How does an antibody grip a surface where charged, polar and oily side chains lie side by side? Polar groups need new partners when they lose their water, while nonpolar ones need close-fitting cover. That was the problem posed by the helices and loops of our target, a helix-turn-helix transcriptional regulator from Hyphomicrobiales.

The target sequence was: MGKFETSRGPEEITDLSLRERECLLWVARGKSSWDIGVILGISENTVNFHMKNVMRKLNVSSRTVAAMKAVESRIIEL

The starting binder was an antibody Fv: VH: QVQLVQSGAEVKKPGASVKVSCKAFGYTFLDTDIHWVRQAPGQGLEWVGWISPYSGRANYAQKFQGRVTMTRDTSISTAYMELSRLRSDDTAVYYCARFGDDVPAFAIWGQGTMVTVSS VL: DIQMTQSPSSVSASVGDRVTIACRASESIDKELNWYQQRPGKAPQLLIYAASSLQSGVPSRFSGSGSGTDFTLTINSLQPEDFATYYCQQDFGNRWTFGGGTKLEIK

A model of the two together, with the target as the first chain:
């Protein structure tokens, strides 16, 4: 179980950037865009920008579904 | 259609302040940060900072901490950069820029504002 | 702050040449690297973002590669309009920095 932490390779279906992964991880931990912006040192608009791209890349319509899908697919680990 | 239009050239004396404006057209001003980048004559590009039009939060390059203030007026979709205690090496073209819609990089730039600091 | 070192600072080349410009980061920035072109008297224009993604409307003779600390912009079959200054820029940290620029001149 623990051996399948977040892994990325050229054959992966999803190509989330590092910033997108970081934002998504904090969303999965229940943080707001404002809080994530403070944590990462970026604006809330930039957080929202990354989450819009994450939702598009994962083909989902909400942050909650994006976080759940990412954990299920082992894109992120809580 | 998406456009950033900046205020005109300024000539200032050392010790003065300058406030450059950047008016946004063709998109929702609140949704995208405005970044400021400057370029001294014959020199490279230098990032100054960003402001969120939504919250008014700003972040500045260390070099400009204490001398730069970024503000906005959401009623006229305009961002401002004010630089105080000007000196001759602040002479530069000052640009505002923003991300593209799905592009996390400066896809959209204002035309630039020349600020000249001389006695 | 993350320092970006570009090389060379200038290059002379002819139309049709292949030109390679290097950019090195002082610490790993993953793929958070953008390339801009600036013609004299004009605002910069985005060429490449995320190290290798081509901006809309940019000719396919431009390409970017690299990750971590070492990055390259390549221009295949140089055209007259490509004589300009090129800048790399990192957006990995919360304070962004540009490389010093590479001026591409006609030989």
């Amino acid at each position: 179980m623990g051996k399948f932490e977040t892994s990325r390779g050229p054959e992966e279906i999803t190509d989330l950037s590092l910033r997108e992964r970081e934002c998504l991880l904090w969303v999965a931990r229940g943080k707001s865009s404002w809080d994530i912006g403070v944590i990462l040192g970026i604006s809330e608009n930039t957080v929202n920008f990354h989450m819009k791209n994450v939702m598009r890349k994962l083909n989902v319509s909400s942050r909650t579904v994006a976080a759940m899908k990412a954990v299920e697919s082992r894109i992120i680990e809580l | 259609q998406v456009q950033l239009v900046q205020s005109g050239a300024e000539v200032k004396k050392p010790g003065a302040s300058v406030k450059v404006s950047c008016k946004a057209f063709g998109y929702t001003f609140l949704d995208t940060d405005i970044h400021w980048v400057r370029q001294a004559p014959g020199q490279g590009l230098e990032w100054v900072g960003w402001i969120s039009p939504y919250s008014g939060r700003a972040n500045y390059a260390q070099k400009f901490q204490g001398r730069v203030t970024m503000t906005r007026d959401t009623s006229i979709s305009t961002a401002y950069m004010e630089l105080s205690r000007l000196r001759s090496d602040d002479t530069a073209v000052y640009y505002c820029a923003r991300f593209g819609d799905d592009v996390p990089a400066f896809a959209i730039w204002g035309q630039g504002t020349m600020v000249t600091v001389s006695s | 702050d993350i320092q970006m070192t570009q090389s060379p600072s200038s290059v002379s080349a002819s139309v049709g040449d292949r030109v390679t410009i290097a950019c090195r980061a002082s610490e790993s920035i993953d793929k958070e690297l953008n390339w801009y072109q600036q013609r004299p008297g004009k605002a910069p224009q985005l060429l490449i973002y995320a190290a290798s993604s081509l901006q809309s409307g940019v000719p396919s003779r431009f390409s970017g590669s690299g990750s971590g600390t070492d990055f390259t912009l390549t221009i295949n079959s140089l055209q007259p309009e490509d004589f300009a200054t090129y800048y790399c820029q990192q957006d990995f940290g919360n304070r962004w920095t540009f490389g010093g620029g590479t001026k591409l001149e006609i030989k």

Every structure here, and every gain or loss in binding, was computed rather than measured. Numbering is sequential along each chain. Each mutant was made from, and compared with, the best design so far, which I'll call the parent.

## Mutant 1

Changing heavy-chain tyrosine 54 to glutamine and light-chain glycine 93 to tryptophan was predicted to make a tighter binder. In CDR-L3, Gly93 had only grazed the target's Arg19, whereas tryptophan lay against Arg19, Glu22, Cys23, Leu40 and Ile42. In CDR-H2, Gln54 gave up the tyrosine's packing against target Glu44, and light-chain Phe92 lost its backbone hydrogen bond to Arg19. The broad indole ring plausibly outweighed those losses, though the edits were not separated. Both were carried forward.

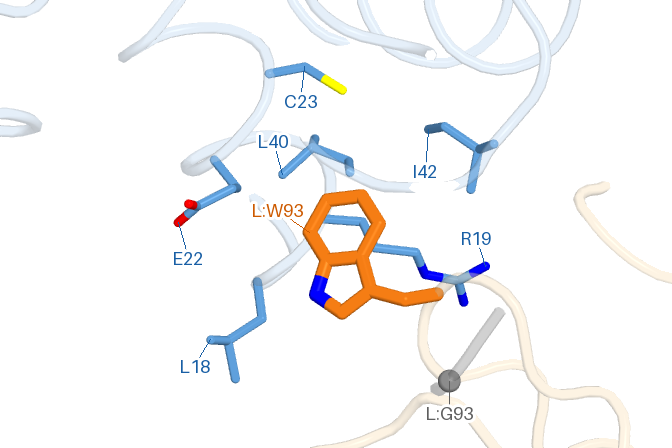
Light-chain glycine 93 to tryptophan, old residue in gray and new in orange, with target residues including Arg19, Glu22, Leu40 and Ile42 in blue. The close-ups each come from a single predicted structure, whose polar contacts are dashed; the text goes by what most predictions agree on, which may be fewer bonds.

## Mutant 2

In this new parent, changing heavy-chain valine 103 to glutamate and proline 104 to aspartate reduced predicted binding. Both CDR-H3 positions stayed beside target Phe49, and heavy-chain Asp101 even gained a backbone hydrogen bond to target Lys52. Carboxylates were probably poor neighbours for a phenyl ring, and losing proline may have loosened the loop.

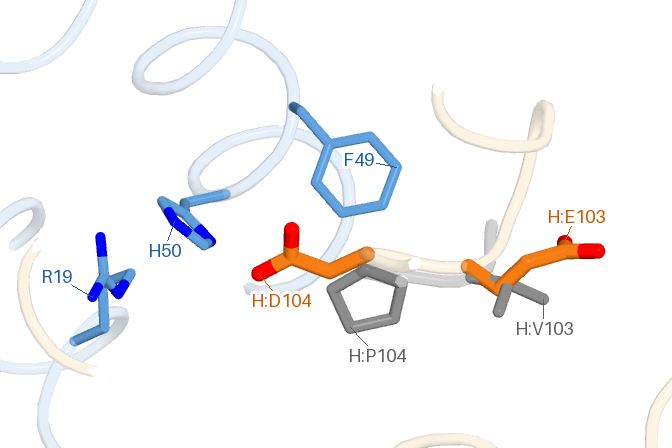
Heavy-chain valine 103 to glutamate and proline 104 to aspartate, with target Arg19, Phe49 and His50.

## Mutant 3

With heavy-chain glycine 100 to tyrosine and aspartate 102 to glutamate, computed binding weakened sharply. Glu102 formed a salt bridge with target Arg56 and a backbone hydrogen bond to Asn53, but Tyr100 found no lasting partner. Meanwhile, light-chain Trp93 lost its packing against target Arg19, Glu22 and Leu40. New bonds in one loop apparently could not pay for lost packing in another.

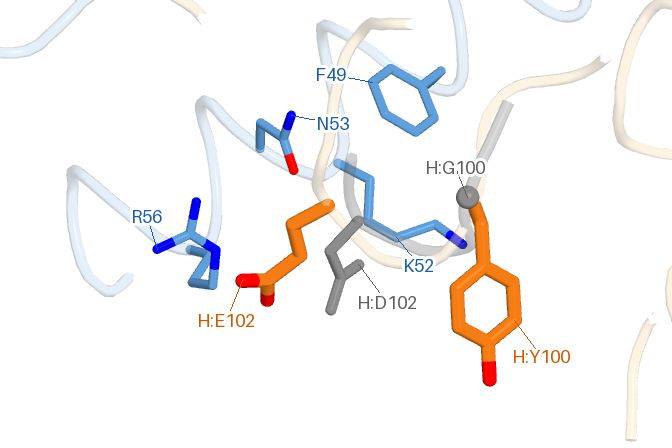
Heavy-chain glycine 100 to tyrosine and aspartate 102 to glutamate, with target Phe49, Lys52, Asn53 and Arg56.

## Mutant 4

Changing heavy-chain leucine 30 to glycine and light-chain asparagine 94 to isoleucine was expected to give a far looser binder. In CDR-H1, Leu30 had hydrogen-bonded through its backbone to target Asn45, while Asn94 had rested against target Gly41. The mutant could not be placed reliably, so a floppier loop or an ill-fitting branched side chain remained only a guess.

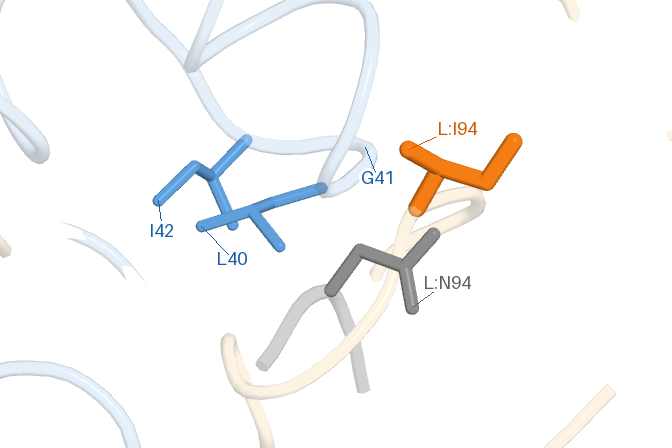
Light-chain asparagine 94 to isoleucine, with target Leu40, Gly41 and Ile42.

## Mutant 5

Changing heavy-chain aspartate 33 to serine and light-chain glutamate 32 to tryptophan greatly reduced predicted binding. In the parent, Asp33 hydrogen-bonded to target Ser43, Asn45 and Thr46, and Glu32, in CDR-L1, formed a salt bridge with target Arg19. No dependable binding geometry emerged, perhaps because each edit removed a well-paired carboxylate.

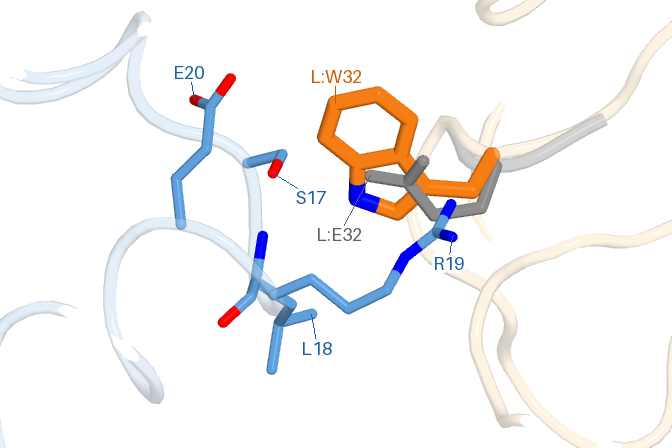
Light-chain glutamate 32 to tryptophan, overlaid on the parent's pose, with target Ser17, Leu18, Arg19 and Glu20.

## Mutant 6

With light-chain glutamate 32 to aspartate and tryptophan 93 to glycine, modelled binding weakened. Aspartate kept the charge but lost the salt bridge to target Arg19, presumably because it was a methylene too short. Glycine gave up the indole's broad packing, so either edit could have been responsible.

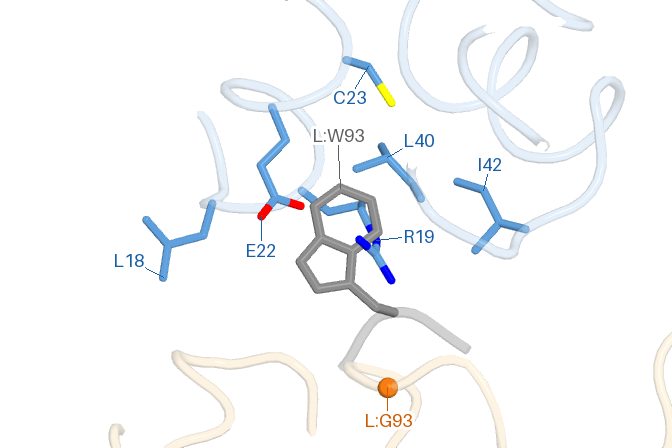
Light-chain tryptophan 93 to glycine, with target residues including Arg19, Glu22, Leu40 and Ile42.

## Mutant 7

Changing heavy-chain aspartate 33 to tyrosine and proline 104 to tryptophan was predicted to make a much looser binder than the parent. Bulky rings replaced both the partner of target Ser43, Asn45 and Thr46 and the compact residue against target Phe49. Crowding was a reasonable suspicion, but the complex was too uncertain to show it.

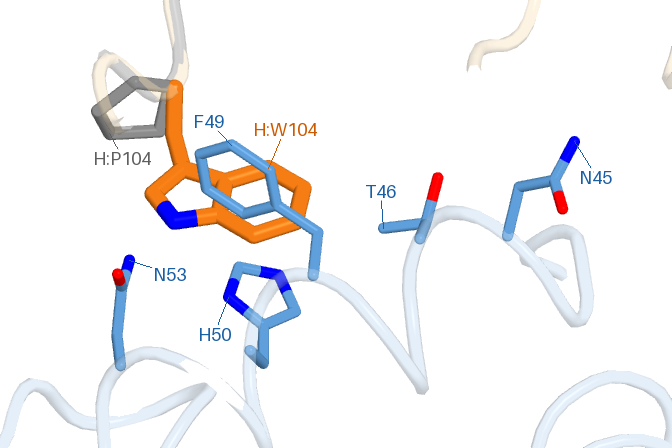
Heavy-chain proline 104 to tryptophan, overlaid on the parent's pose, with target residues including Thr46, Phe49 and His50.

## Mutant 8

Changing heavy-chain serine 52 to asparagine and light-chain tryptophan 93 to glycine cut computed binding steeply. The indole's packing disappeared, and the antibody shifted. Asn52 hydrogen-bonded to target Ser43 and Asn45, where serine had engaged Glu44 and Asn45. Heavy-chain Ser55 lost its hydrogen bonds to target Glu44, and heavy-chain Arg57 its bond to the target's Ile42 backbone. The drop exceeded that of mutant 6, which also lacked Trp93, suggesting an added cost from disturbing CDR-H2.

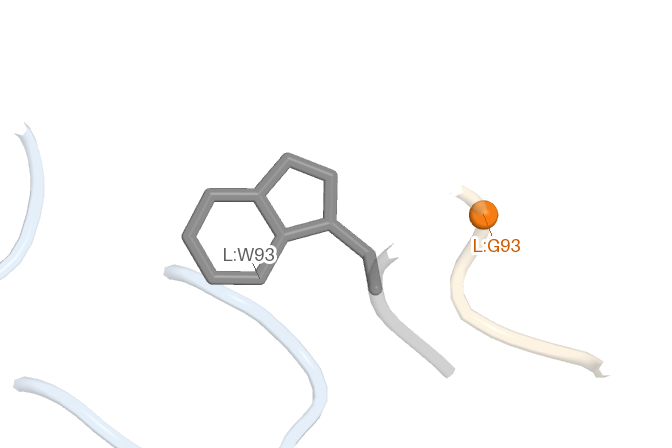
Light-chain tryptophan 93 to glycine, with the parent overlaid on the mutant's pose.

## Mutant 9

With heavy-chain glutamine 54 to threonine and light-chain glutamate 32 to asparagine, predicted binding weakened. Thr54 gained a hydrogen bond to target Asn45, but the shorter, neutral Asn32 only skimmed target Arg19. As in mutant 6, the lost salt bridge suggested that glutamate's reach and charge were useful together.

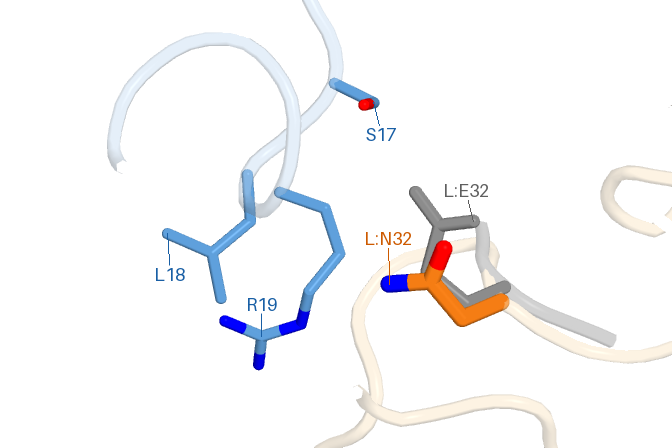
Light-chain glutamate 32 to asparagine, with target Ser17, Leu18 and Arg19.

## Mutant 10

Changing heavy-chain leucine 30 to histidine and valine 103 to leucine was expected to give a looser binder. His30 kept the backbone hydrogen bond to target Asn45, Leu103 stayed at the fringe of target Phe49, and heavy-chain Gln54 gained packing against target Glu44. The contacts did not explain this result.

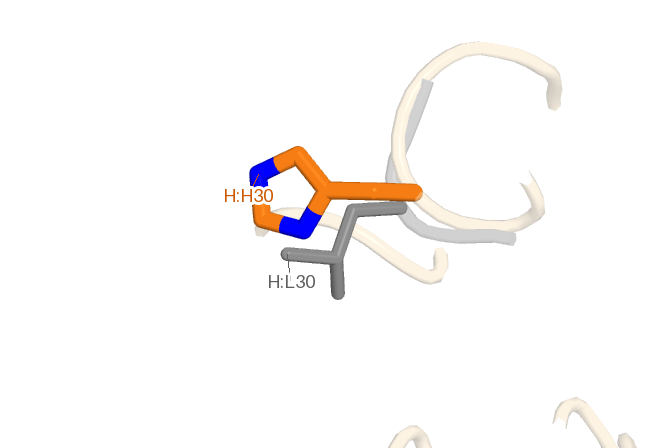
Heavy-chain leucine 30 to histidine, in close-up.

## Mutant 11

Changing heavy-chain aspartate 31 to glutamate and phenylalanine 99 to tryptophan boosted predicted binding. In CDR-H3, Phe99 had packed only against target Phe49, whereas tryptophan also covered Thr46 and His50. Position 31 scarcely met target Asn45 before or after. The larger ring was therefore the likelier explanation, although it was not tested alone. Both edits were kept, and this became the parent.

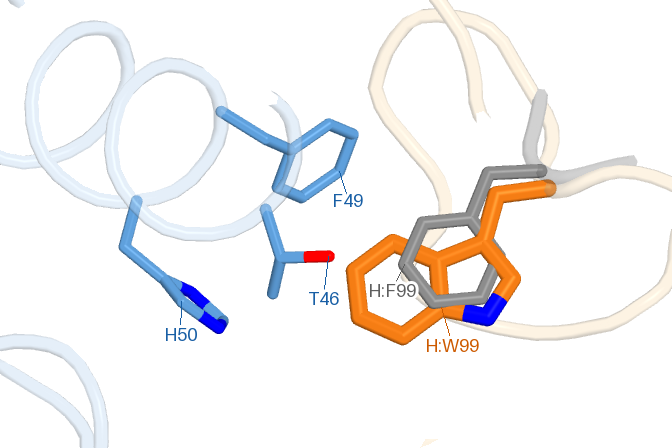
Heavy-chain phenylalanine 99 to tryptophan, with target Thr46, Phe49 and His50.

## Mutant 12

With heavy-chain glutamine 54 to serine and glycine 100 to phenylalanine, modelled binding weakened greatly. Gln54 had by now acquired a hydrogen bond to target Asn45, which serine traded for one to Glu44. Phe100 settled against target Asn45, Thr46 and Phe49, but heavy-chain Trp99 lost its packing with Thr46 and His50, and heavy-chain Ser52 its bond to Asn45. As with tyrosine earlier, a ring at position 100 seemed to disrupt existing contacts.

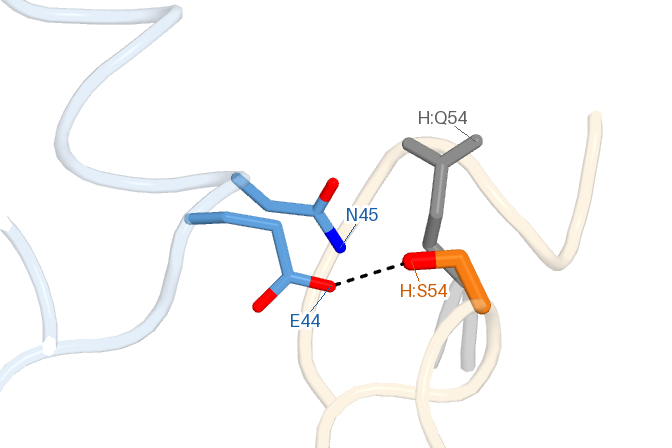
Heavy-chain glutamine 54 to serine, with target Glu44 and Asn45.

## Mutant 13

Changing heavy-chain aspartate 101 to valine and light-chain tryptophan 93 to glutamate was predicted to make a far looser binder. In this parent, Trp93 both packed broadly and hydrogen-bonded to target Glu22. Glu93 merely brushed target Leu18 and Arg19, and Val101 stayed peripheral. Heavy-chain Trp99 also lost its packing against target His50, and light-chain Asn94 its hydrogen bond to the target's Gly41 backbone. An acid probably suited neither Glu22 nor the nonpolar surface nearby.

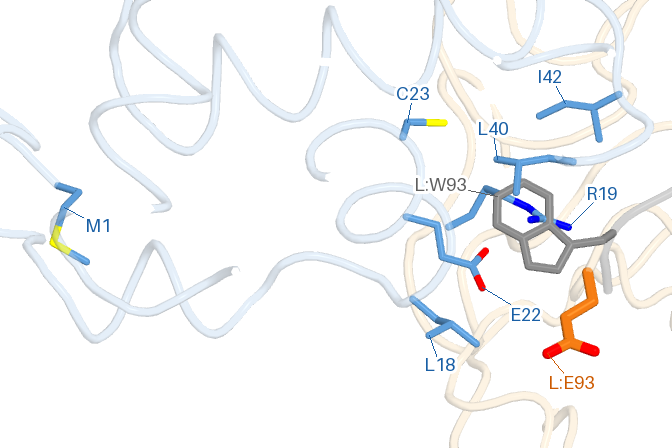
Light-chain tryptophan 93 to glutamate, with target residues including Leu18, Arg19, Glu22, Leu40 and Ile42.

## Mutant 14

Changing heavy-chain glutamate 31 to leucine and tryptophan 50 to methionine severely reduced computed binding. Glu31 had hardly touched the target, but Trp50, in CDR-H2, had lain against target Ile42 and Ser43. Flexible methionine may have been a poor substitute for that flat ring, though there was no trustworthy complex to inspect.

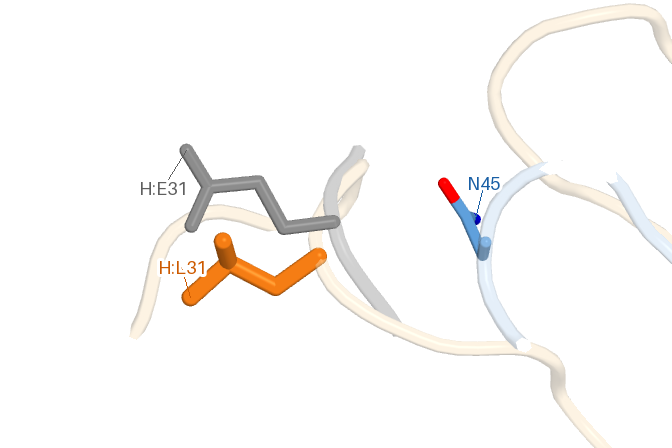
Heavy-chain glutamate 31 to leucine, overlaid on the parent's pose, with target Asn45.

## Mutant 15

With heavy-chain tryptophan 99 to asparagine and aspartate 101 to valine, predicted binding fell sharply. The small, polar Asn99 made no persistent contact where tryptophan had covered target Thr46, Phe49 and His50. Val101 only grazed target Phe49 and Lys52. Lost packing was the natural reading, but Val101 also appeared in mutant 13 and may have carried its own cost.

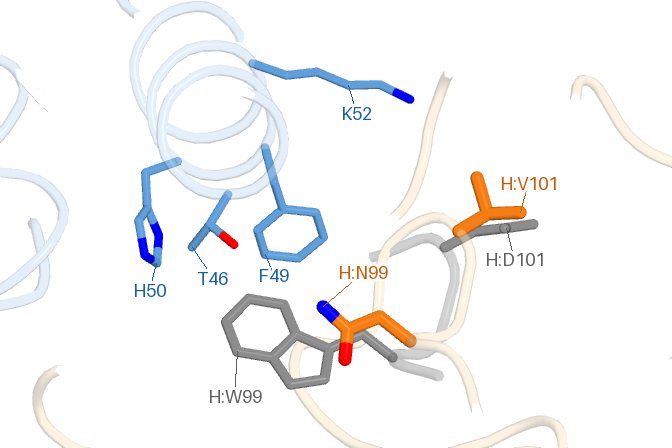
Heavy-chain tryptophan 99 to asparagine and aspartate 101 to valine, with target Thr46, Phe49, His50 and Lys52.

## Mutant 16

Changing heavy-chain glutamate 31 to serine and aspartate 101 to phenylalanine was expected to give a much looser binder. These acids had made only glancing contact with target Asn45 and Phe49, respectively, yet the mutant had no reliable placement. Direct contacts offered no explanation, although loop shape or overall charge may have mattered.

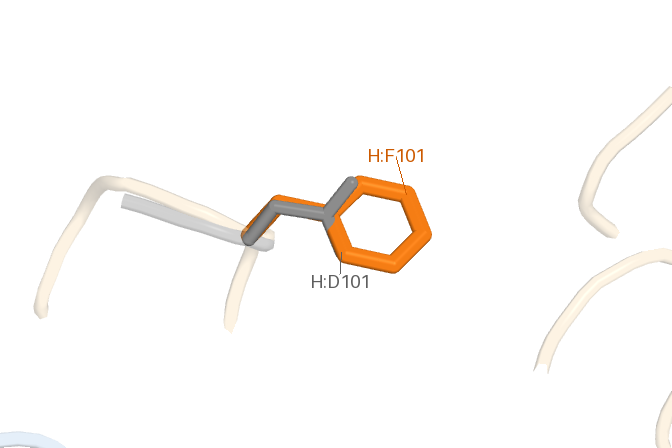
Heavy-chain aspartate 101 to phenylalanine, overlaid on the parent's pose.

## Mutant 17

Changing heavy-chain aspartate 33 to histidine and light-chain tryptophan 93 to glutamine strongly reduced modelled binding. Histidine probably could not reproduce the carboxylate's hydrogen bonds to target Ser43, Asn45 and Thr46, nor glutamine the indole's cover of target Leu40 and Ile42. The mutant's position was too uncertain to check either idea.

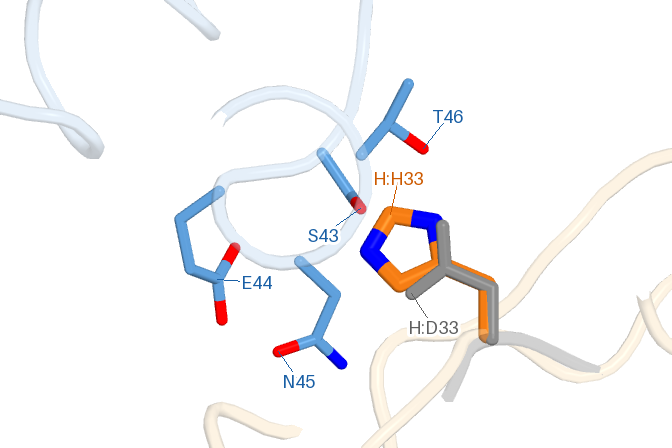
Heavy-chain aspartate 33 to histidine, overlaid on the parent's pose, with target Ser43, Glu44, Asn45 and Thr46.

## What the predictions favored

The best design was mutant 11: VH: QVQLVQSGAEVKKPGASVKVSCKAFGYTFLETDIHWVRQAPGQGLEWVGWISPQSGRANYAQKFQGRVTMTRDTSISTAYMELSRLRSDDTAVYYCARWGDDVPAFAIWGQGTMVTVSS VL: DIQMTQSPSSVSASVGDRVTIACRASESIDKELNWYQQRPGKAPQLLIYAASSLQSGVPSRFSGSGSGTDFTLTINSLQPEDFATYYCQQDFWNRWTFGGGTKLEIK

It carried heavy-chain aspartate 31 to glutamate, tyrosine 54 to glutamine and phenylalanine 99 to tryptophan, plus light-chain glycine 93 to tryptophan. It was predicted to bind better than the starting antibody, with moderate confidence in its interface.

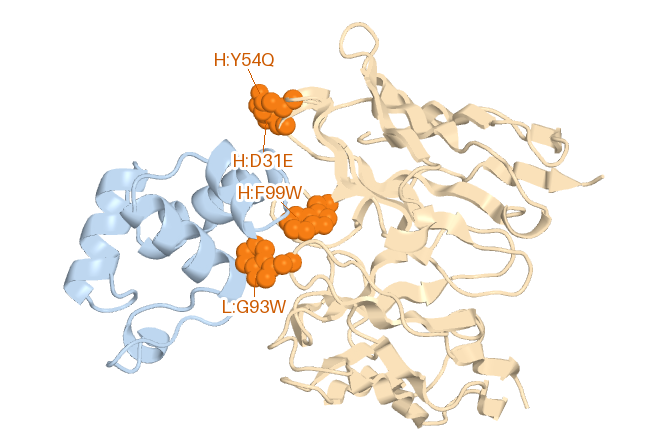
The final complex, with the target in pale blue, the binder in pale orange and the side chains that differ from the start as orange spheres.

So what did this target want? Because edits came in pairs, the lessons were inferences. The predictions favored broad aromatic side chains on two patches: light-chain Trp93 over target Arg19, Glu22, Leu40 and Ile42, and heavy-chain Trp99 over target Thr46, Phe49 and His50, with compact heavy-chain Pro104 also against Phe49.

For the target's polar stretch from Ser43 to Thr46, they favored short hydrogen-bonding side chains, namely heavy-chain Asp33, Ser52 and Ser55. Alongside, heavy-chain Trp50 offered a flat face to target Ile42, and heavy-chain Arg57 lay against target Trp34. Light-chain Glu32 also seemed worth keeping, although its salt bridge to target Arg19 was not among the final design's main contacts.

The predictions argued against replacing heavy-chain Asp33 or even the peripheral Asp101, putting a ring in place of heavy-chain Gly100, adding acids beside target Phe49, or shrinking the interface tryptophans. Above all, they favored covering more of the target while leaving its central hydrogen-bond network with the binder intact.